# Fitting a Helical Minibinder to a Greasy Groove Beside an Arginine Cluster

## The chemical problem

Some protein surfaces ask for two kinds of chemistry at once. The site considered here, on the DUF6457 domain-containing protein from Nesterenkonia, has a nonpolar strip of valine, leucine and alanine. On one side lies a group of basic residues, mostly arginine, and on the other a short polar loop containing glycine and glutamine. A binder must bury nonpolar side chains against the strip, answer the positive charge, and satisfy the loop, all from one small scaffold.

The binder is a 79-residue helical minibinder. Every structure and every binding effect described below was computed; nothing was measured at the bench.

Target sequence: MAESNPLAEGPQKTEQQAAREAIDLWVRELTHHLEIEDVEIDIDALLKLAGQAAHTIVRPSAPITTFLVGYVTGLAEASGQADYTKAVRAASRVAEQLLERRSQAVG

Starting binder sequence: SLEEELEELKKKVKEYLSPREARIFIMVLEDAAAEGGDDEEVDKAVSMQKNVPEEDKEELKEIARKIVKVFRKIEEANQ

Structure prediction before any mutation:
């Protein structure tokens, strides 16, 4: 077993913490420029869905899955058929159920 | 079967809504079933369908309530 580096830094911002902060800043900037700051984006839920797609299908399916869910969410809201919160939850459920069925079939 | 009953009810929804509108409406109803929504929540979902004439909304509410019940029965059968 290799010896620890005695000069290793103590707790610092982890790679995951830095990445999440970068995502938060980017989402804030993008929603501002798209003029959708009033939408309560659930980043954790989106990342969870993306991870589920990446693990179940392949890694590149993650951004495609979240894009499709977002697209249907926008259609539902724009047509007045549902508010944002219900629309994104409903569309996410469709994707999650398909991914779950595929994961169970594989085994 | 519950699946056959659900497909028949979905056909009835398509008598009131375009294919895209119906798909969105049905996914909203499925979510309502999963979240434990009552008839008031289902009726609200119907009232939001602005391309459905008021005279048809009462029938659509009846269909939607049946759809939610069938989704719940399917969910219960899978437990």
């Amino acid at each position: 077993m290799a010896e620890s580096n005695p000069l290793a830094e103590g707790p610092q911002k982890t790679e995951q913490q830095a990445a999440r902060e970068a995502i938060d800043l980017w989402v804030r900037e993008l929603t501002h420029h798209l003029e959708i700051e009033d939408v309560e984006i659930d980043i954790d839920a989106l990342l969870k869905l993306a991870g589920q797609a990446a693990h179940t299908i392949v890694r590149p399916s993650a951004p495609i899955t979240t894009f499709l869910v977002g697209y249907v969410t926008g259609l539902a809201e724009a047509s007045g058929q549902a508010d944002y919160t219900k629309a994104v939850r409903a569309a996410s459920r469709v994707a999650e159920q398909l991914l779950e069925r595929r994961s169970q079939a594989v085994g | 079967s519950l699946e056959e009953e659900l497909e028949e009810l979905k056909k009835k929804v398509k008598e009131y809504l375009s294919p895209r509108e119906a798909r969105i409406f049905i996914m909203v109803l499925e979510d309502a079933a999963a979240e434990g929504g009552d008839d008031e929540e289902v009726d609200k979902a119907v009232s939001m369908q602005k391309n459905v004439p008021e005279e048809d909304k009462e029938e659509l509410k009846e269909i939607a309530r049946k759809i939610v019940k069938v989704f719940r029965k399917i969910e219960e059968a899978n437990q």

In the starting model, binder helix 2 supplied most of the interface. Arg20 and Ile24 lay against target Leu75, and Ile24 also reached target Ala76 and Gln81. Met27 covered target Val72, Ala90 and Ala91. Farther along, Asp31 and Glu35 formed salt bridges with the target arginines. Near the loop, the backbone of Glu21 and the side chain of Gln49 each hydrogen-bonded to target Gln81. This design was the first template. Each mutant was compared with the template of its moment and replaced it only if it ranked higher.

## p.Arg20Trp/p.Phe25His/p.Lys50Met

This triple mutant, with two substitutions on helix 2 and one in the loop after helix 3, was predicted to be strongly deleterious. Trp20 still covered target Leu75 and added Ser79, while the backbone of His25 gained a hydrogen bond to Gln81. Met50, like Lys50, made only slight contact with the loop. Glu21 no longer packed against Gln81, but that small loss hardly explains so large a drop. The template was unchanged.

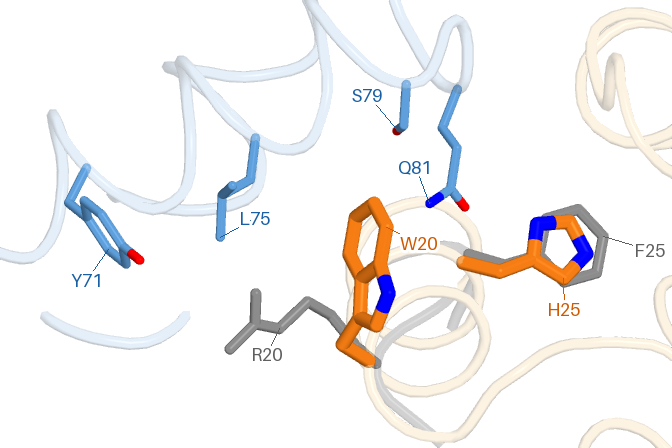
Close-up of p.Arg20Trp and p.Phe25His, with the old side chains gray, the new ones orange, and target Tyr71, Leu75, Ser79 and Gln81 blue. The close-ups each come from a single predicted structure, whose polar contacts are dashed; the description keeps to bonds found in a majority of the models.

## p.Phe25Leu/p.Glu35Arg/p.Lys50Thr

Substitutions at two helix 2 positions and in the loop were combined here, and the mutant was predicted to impair binding. Glu35 had paired with target Arg93 and packed on Arg89; Arg35 kept the packing but placed positive charge near Arg89. Repulsion between like charges probably contributed. Leu25 and Thr50 touched the target as lightly as their predecessors, and none of the three substitutions was tested alone. The template stayed as it was.

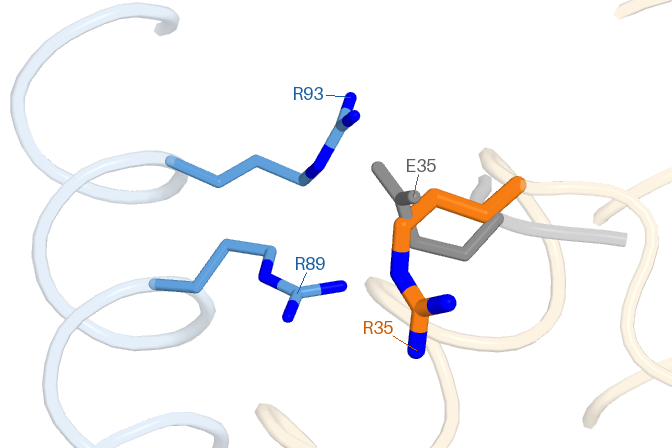
Close-up of p.Glu35Arg beside target Arg89 and Arg93.

## p.Glu21Lys/p.Ile24Thr/p.Gln49Leu

With these three substitutions, two on helix 2 and one in the loop, the mutant ranked far lower. In the template, Glu21 and Gln49 both engaged target Gln81, and Ile24 filled the space by Leu75 and Ala76. The mutant could not be modelled with confidence, so its new contacts are unknown. Replacing nonpolar isoleucine with smaller, polar threonine may have weakened the nonpolar packing, though the three effects cannot be separated. The template was retained.

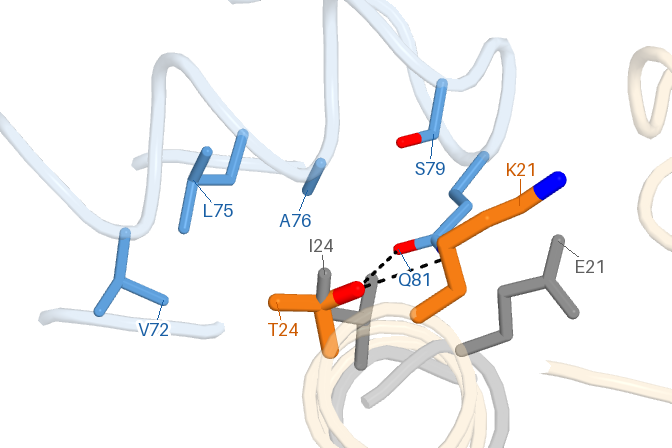
Close-up of p.Ile24Thr and p.Glu21Lys with target Val72, Leu75, Ala76, Ser79 and Gln81.

## p.Arg23Tyr

This single substitution on helix 2 was predicted to be neutral. Arg23 had only grazed target Val94, and Tyr23 did the same. A side chain at the rim of an interface can often change without much consequence, which probably applies here. With no gain in rank, arginine remained in the template.

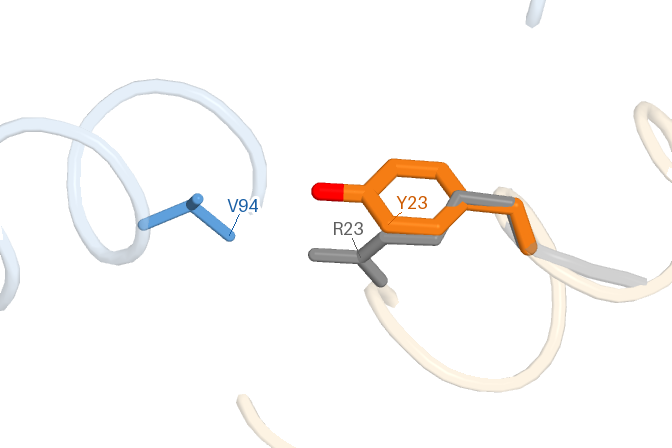
Close-up of p.Arg23Tyr near target Val94.

## p.Arg20Gln/p.Ile24Val/p.Ala34Gln

All three of these substitutions were on helix 2, and together they were predicted to be severely damaging. They altered the contacts of Arg20 with target Leu75, of Ile24 with Leu75, Ala76 and Gln81, and of Ala34 with Arg93. No reliable arrangement of the mutant interface was obtained. Valine is smaller than isoleucine and glutamine larger than alanine, so the fit may have suffered at either position, but the model cannot say which mattered. The template did not change.

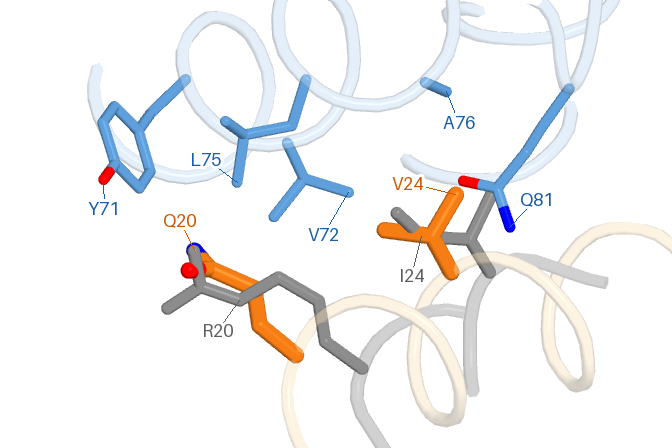
Close-up of p.Ile24Val and p.Arg20Gln with target Tyr71, Val72, Leu75, Ala76 and Gln81.

## p.Arg23Ile/p.Glu35Asn/p.Lys50Asp

The modelled interaction became weaker in this mutant, which altered helix 2 twice and the loop once. Asn35 still packed on target Arg89 but, being uncharged, could not keep the salt bridge with Arg93. Asp31, itself unaltered, also lost its salt bridge to Arg93 and its packing on Arg89. Ile23 and Asp50 made no steady contact. The lost charge pairing is a plausible cause, although the substitutions came as a set. The template was kept.

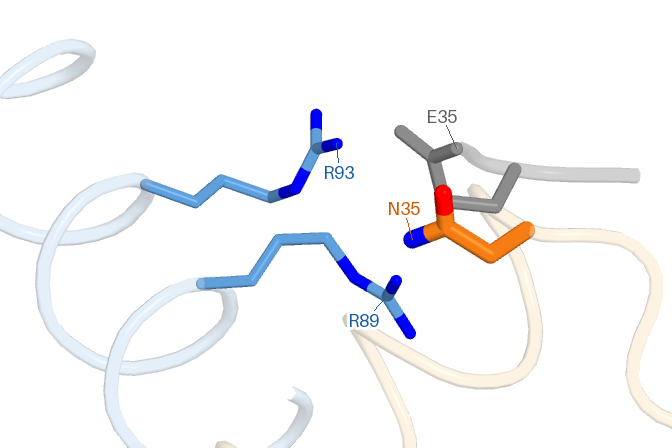
Close-up of p.Glu35Asn beside target Arg89 and Arg93.

## p.Leu17Lys

Position 17 lies in the loop before helix 2, where Leu17 had no steady contact with the target. Its replacement by lysine was predicted to be beneficial. Lys17 hydrogen-bonded to target Gln81, and binder Val28 now packed on Ala82. In exchange, Glu21 and Ile24 lost their packing on Gln81, and Gln49 lost its hydrogen bond there. A polar side chain is a reasonable partner for glutamine, but with contacts both won and lost, the reason for the gain remains uncertain. Lys17 was carried forward in a new template.

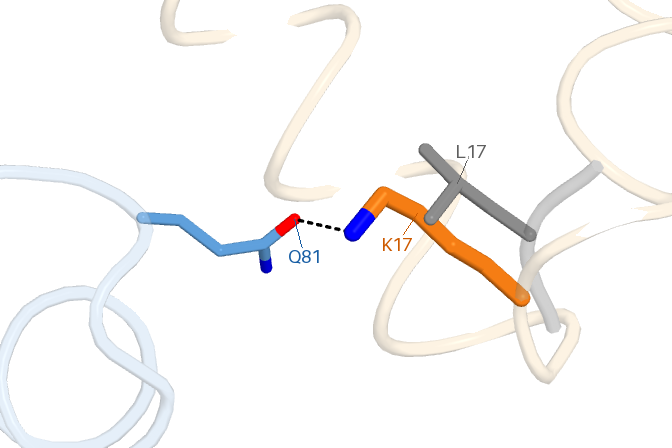
Close-up of p.Leu17Lys near target Gln81.

## p.Ala45Asn

On helix 3, Ala45 only brushed target Gly80. Its substitution by asparagine was predicted to be tolerated, with no real change in rank. The Asn45 side chain formed a hydrogen bond to the backbone of Gln81, yet this visible new contact brought no predicted benefit. Perhaps its value was offset by the cost of removing water from a polar side chain. Alanine stayed in the template.

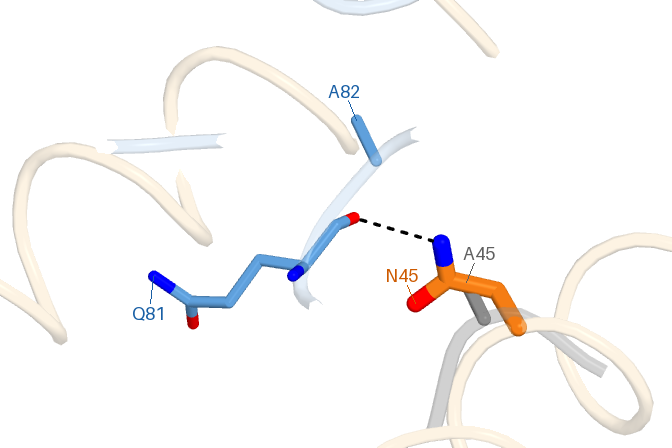
Close-up of p.Ala45Asn with target Gln81 and Ala82.

## p.Glu30Val/p.Asp31Gly/p.Met48Arg

Two neighbouring helix 2 residues and one helix 3 residue were replaced, and the mutant was predicted to be highly deleterious. Asp31 had formed salt bridges with target Arg89 and Arg93 and packed on Ala90, whereas Glu30 and Met48 touched the target only slightly. The mutant interface was not modelled reliably. Glycine has no side chain with which to answer the arginines, and this is the likeliest loss, though not an isolated one. The template was unaltered.

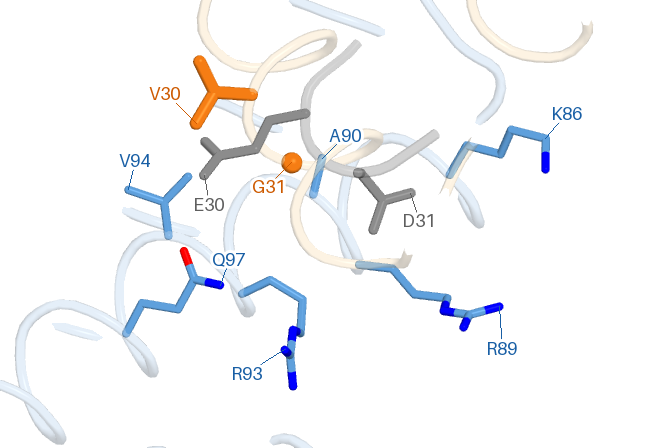
Close-up of p.Asp31Gly and p.Glu30Val with target Lys86, Arg89, Ala90, Arg93, Val94 and Gln97.

## p.Lys17Arg/p.Phe25Tyr/p.Ala34Thr

This mutant, changed in the loop before helix 2 and twice on the helix, ranked far lower than the template. Arg17 lost the contact that Lys17 had made with target Gln81. Tyr25, by contrast, packed on Gln81 and hydrogen-bonded to it through its backbone, and Thr34 still packed on Arg93. Contacts with Gln81 were thus exchanged rather than simply lost, and they do not account for the size of the drop. None of the substitutions was carried forward.

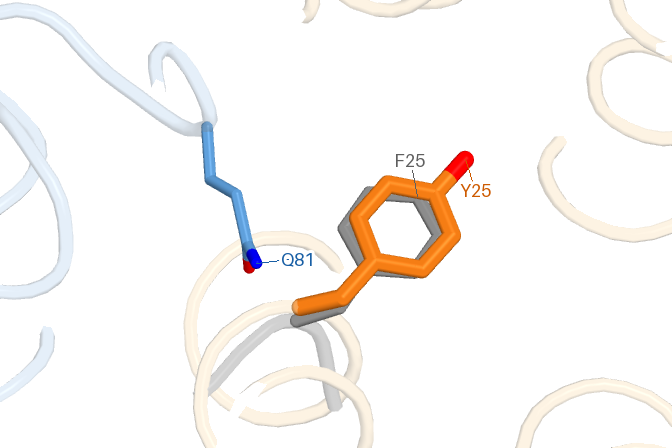
Close-up of p.Phe25Tyr near target Gln81.

## p.Arg23Tyr/p.Phe25His/p.Glu75Arg

Two helix 2 substitutions were joined here by one on helix 4, and the combination was predicted to improve binding. Tyr23 and His25 touched target Val94 and Gln81 only lightly, as their predecessors had. Arg75 of the binder came near target Arg93, a pairing of like charges that would not be expected to help. Elsewhere, Lys50 gained packing on Ser79 and hydrogen bonds to the backbone of Ala78 and Ser79. Those contacts may have contributed, but no single substitution can claim the gain. All three entered the template.

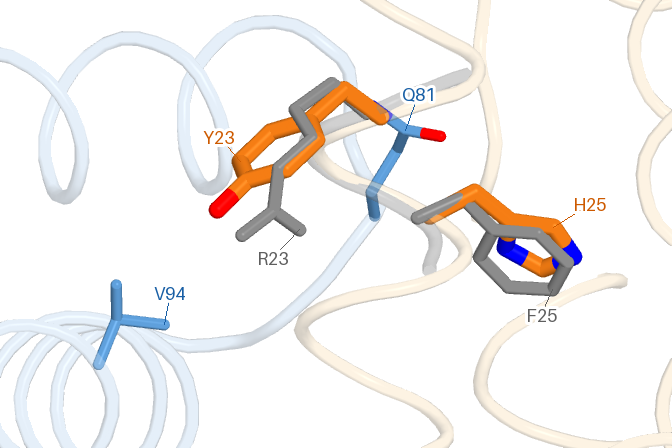
Close-up of p.Phe25His and p.Arg23Tyr with target Gln81 and Val94.

## p.Glu21Ser/p.Val28Tyr/p.Gln49Thr

The modelled interaction grew much weaker with these substitutions at two helix 2 positions and one loop position. Ser21 kept the backbone hydrogen bond to target Gln81 and added one from its side chain. Tyr28 packed on Ala82 and also on Lys86. Thr49, however, no longer packed on Gln81, and Arg20 lost its hold on Leu75. Tyrosine is much larger than valine and may have disturbed the surrounding fit, but the cause is not settled. The template stood.

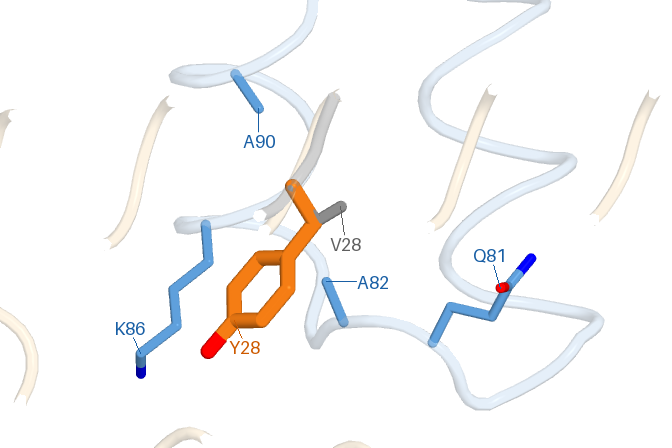
Close-up of p.Val28Tyr with target Gln81, Ala82, Lys86 and Ala90.

## p.Lys12Glu

Position 12 is on helix 1, away from the target. Reversing its charge was predicted to be neutral. Neither Lys12 nor Glu12 made steady contact, which fits the result, although binder Glu41 lost its packing on target Lys86. The template kept lysine.

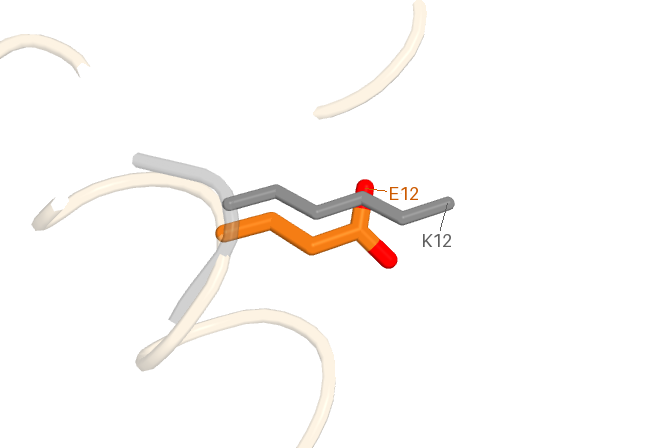
Close-up of p.Lys12Glu, with no target residue close enough to be drawn.

## p.Met27Tyr/p.Ala45Asp/p.Lys50Arg

Made on helix 2, on helix 3 and in the following loop, these substitutions were together predicted to be severely damaging. Met27 had covered target Val72, Ala90, Ala91 and Val94; Tyr27 kept only Val94. Asp45 gained a salt bridge with Lys86, and Arg50 reproduced the contacts of Lys50. Glu21 also lost its backbone hydrogen bond to Gln81. The clearest loss was Met27's nonpolar packing, which the bulkier, more polar tyrosine did not replace. This remains an inference from a combined mutant, and the template was retained.

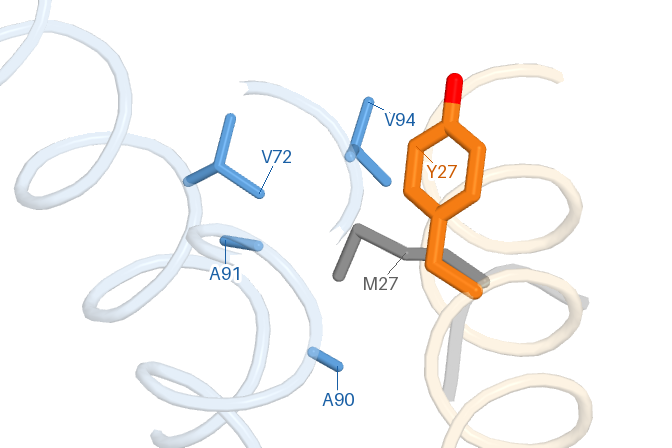
Close-up of p.Met27Tyr with target Val72, Ala90, Ala91 and Val94.

## p.His25Trp/p.Val28Ile/p.Arg72Lys

This mutant, with two substitutions on helix 2 and one on helix 4, was predicted to be advantageous. Trp25 packed on target Gln81, which His25 had barely met, and Ile28 kept the packing on Ala82. Position 72 of the binder had no steady contact before or after. Lys50 lost its packing and one hydrogen bond at Ser79, and Glu41 lost its packing on Lys86. The larger nonpolar surfaces of tryptophan and isoleucine may have outweighed these losses, but their shares are unknown. All three substitutions joined the template.

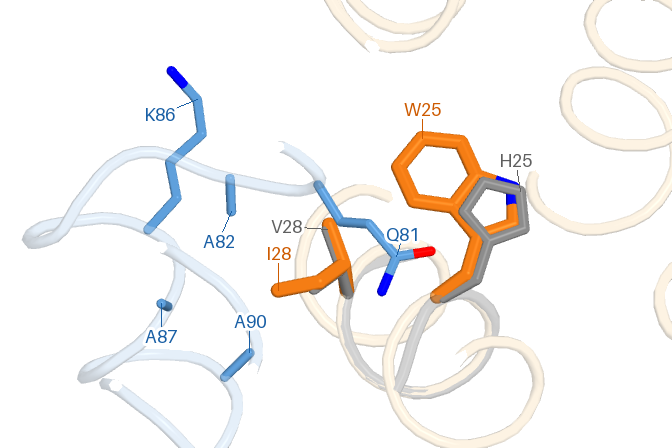
Close-up of p.Val28Ile and p.His25Trp with target Gln81, Ala82, Lys86, Ala87 and Ala90.

## p.Glu21Lys/p.Glu30Gln/p.Glu35Ala

Three acidic residues of helix 2 were replaced together, and the mutant was predicted to impair binding severely. Glu35 had paired with target Arg93, Glu21 had used its backbone to meet Gln81, and Glu30 had only skimmed Gln97. The mutant's contacts could not be placed with confidence. Removing negative charge opposite a basic surface is a likely contributor. The template was not replaced.

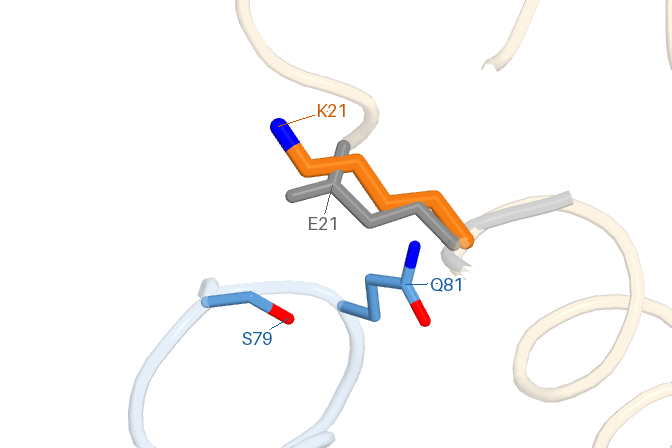
Close-up of p.Glu21Lys near target Ser79 and Gln81.

## p.Lys17Leu

This substitution restored the original leucine in the loop before helix 2, and it was predicted to be neutral. Leu17 gave up the hydrogen bond to target Gln81 and merely touched it. Ala34 also lost its packing on Arg93, while Ile24, Ile28 and Glu41 gained packing on Gln81, Ala87 and Lys86. These gains may have balanced the losses. Lysine's earlier advantage therefore seems to depend on the rest of the sequence. Lys17 remained in the template.

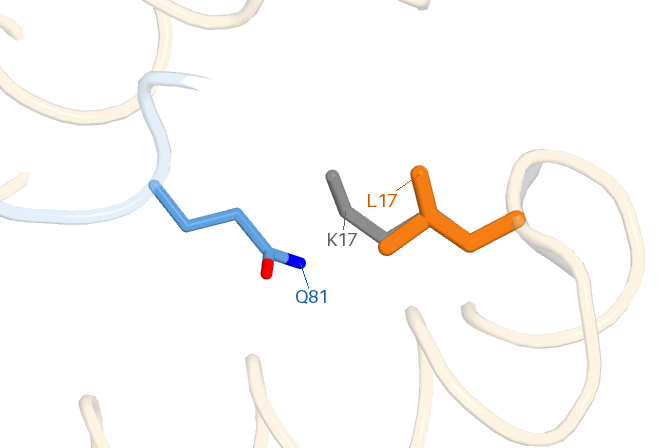
Close-up of p.Lys17Leu near target Gln81.

## p.Glu21Asp/p.Glu35His/p.Gln49Lys

With two helix 2 substitutions and one in the loop, this mutant ranked far below the template. Asp21 preserved the backbone hydrogen bond to target Gln81. His35 hydrogen-bonded to Arg89 and packed on it, but the salt bridge with Arg93 was gone. Lys49 only grazed Gln81, and Lys17 lost its hydrogen bond there. Loss of the negative charge at position 35 probably hurt, though it cannot be separated from the other changes. The template was kept.

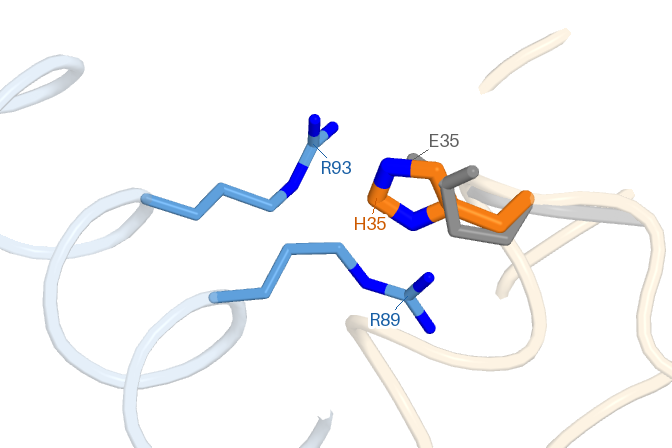
Close-up of p.Glu35His beside target Arg89 and Arg93.

## p.Arg20Ser/p.Glu21Arg/p.Glu30Lys

These three helix 2 substitutions were predicted to be strongly deleterious. Arg20 had packed on target Leu75, and serine is too short to offer a comparable surface. Arg21 and Lys30 replaced negative charges with positive ones on a helix that faces a basic patch. Either change could have contributed, but no confident model of the mutant was available to decide. The template was left intact.

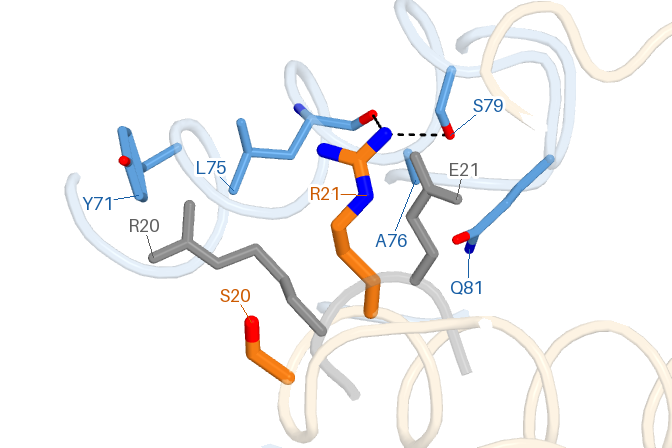
Close-up of p.Glu21Arg and p.Arg20Ser with target Tyr71, Leu75, Ala76, Ser79 and Gln81.

## The resulting design

The best design was the template formed by p.His25Trp/p.Val28Ile/p.Arg72Lys. Relative to the start it carried p.Leu17Lys/p.Arg23Tyr/p.Phe25Trp/p.Val28Ile/p.Arg72Lys/p.Glu75Arg, and it ranked far higher, with a confidently modelled interface. Whether it binds in reality is unknown.

Final binder sequence: SLEEELEELKKKVKEYKSPREAYIWIMILEDAAAEGGDDEEVDKAVSMQKNVPEEDKEELKEIARKIVKVFKKIREANQ

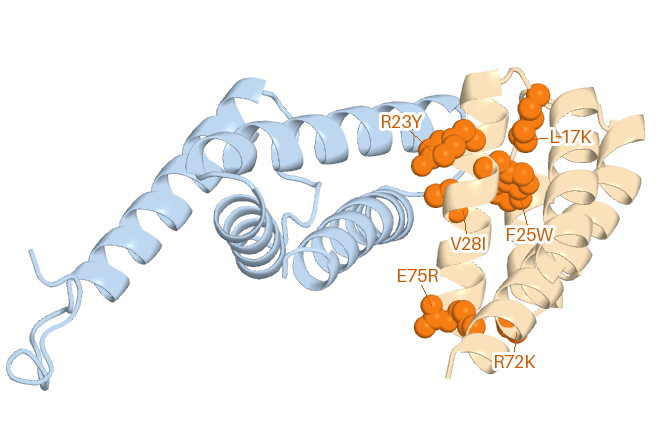
The whole final complex, with the target pale blue, the binder pale orange, and the side chains that differ from the start shown as orange spheres.

## What this target wants from a binder

The predictions favor a helix with a nonpolar middle and an acidic end. In the middle, Ile24 and Met27 cover target Val72, Leu75, Ala76, Ala90, Ala91 and Val94. Every mutant altered at either position ranked far lower, even the one with valine at 24, so medium-sized, flexible nonpolar side chains look like the safest choice. Arg20, packed on Leu75, also appears worth keeping: tryptophan, glutamine and serine all appeared in much weaker predicted mutants.

At the acidic end, the predictions favor Asp31 and Glu35 opposite target Arg89 and Arg93. Arginine, asparagine, alanine and histidine at position 35 all accompanied predicted losses, as did glycine at 31. Small Ala34 is best left alone between them.

Near the polar loop, the lessons are less certain. Glu21 and Gln49 were never replaced without a large predicted loss, yet serine and aspartate at 21 kept the backbone hydrogen bond, so that bond alone is not enough. At position 25, tryptophan belongs to the best design, but histidine appeared in both a weaker and a stronger mutant. At 28, isoleucine is favored over tyrosine. Lysine at 17 helped once, and its later removal cost nothing.

Positions 12, 23 and 45 each tolerated a single substitution, which makes them places to tune other properties. What the predictions advise against is positive charge facing the arginines at position 35, polar or bulky replacements in the nonpolar middle, and trust in any one new hydrogen bond as a sign of stronger binding. Most of these substitutions were tested in groups, so single mutants would be needed to assign each effect.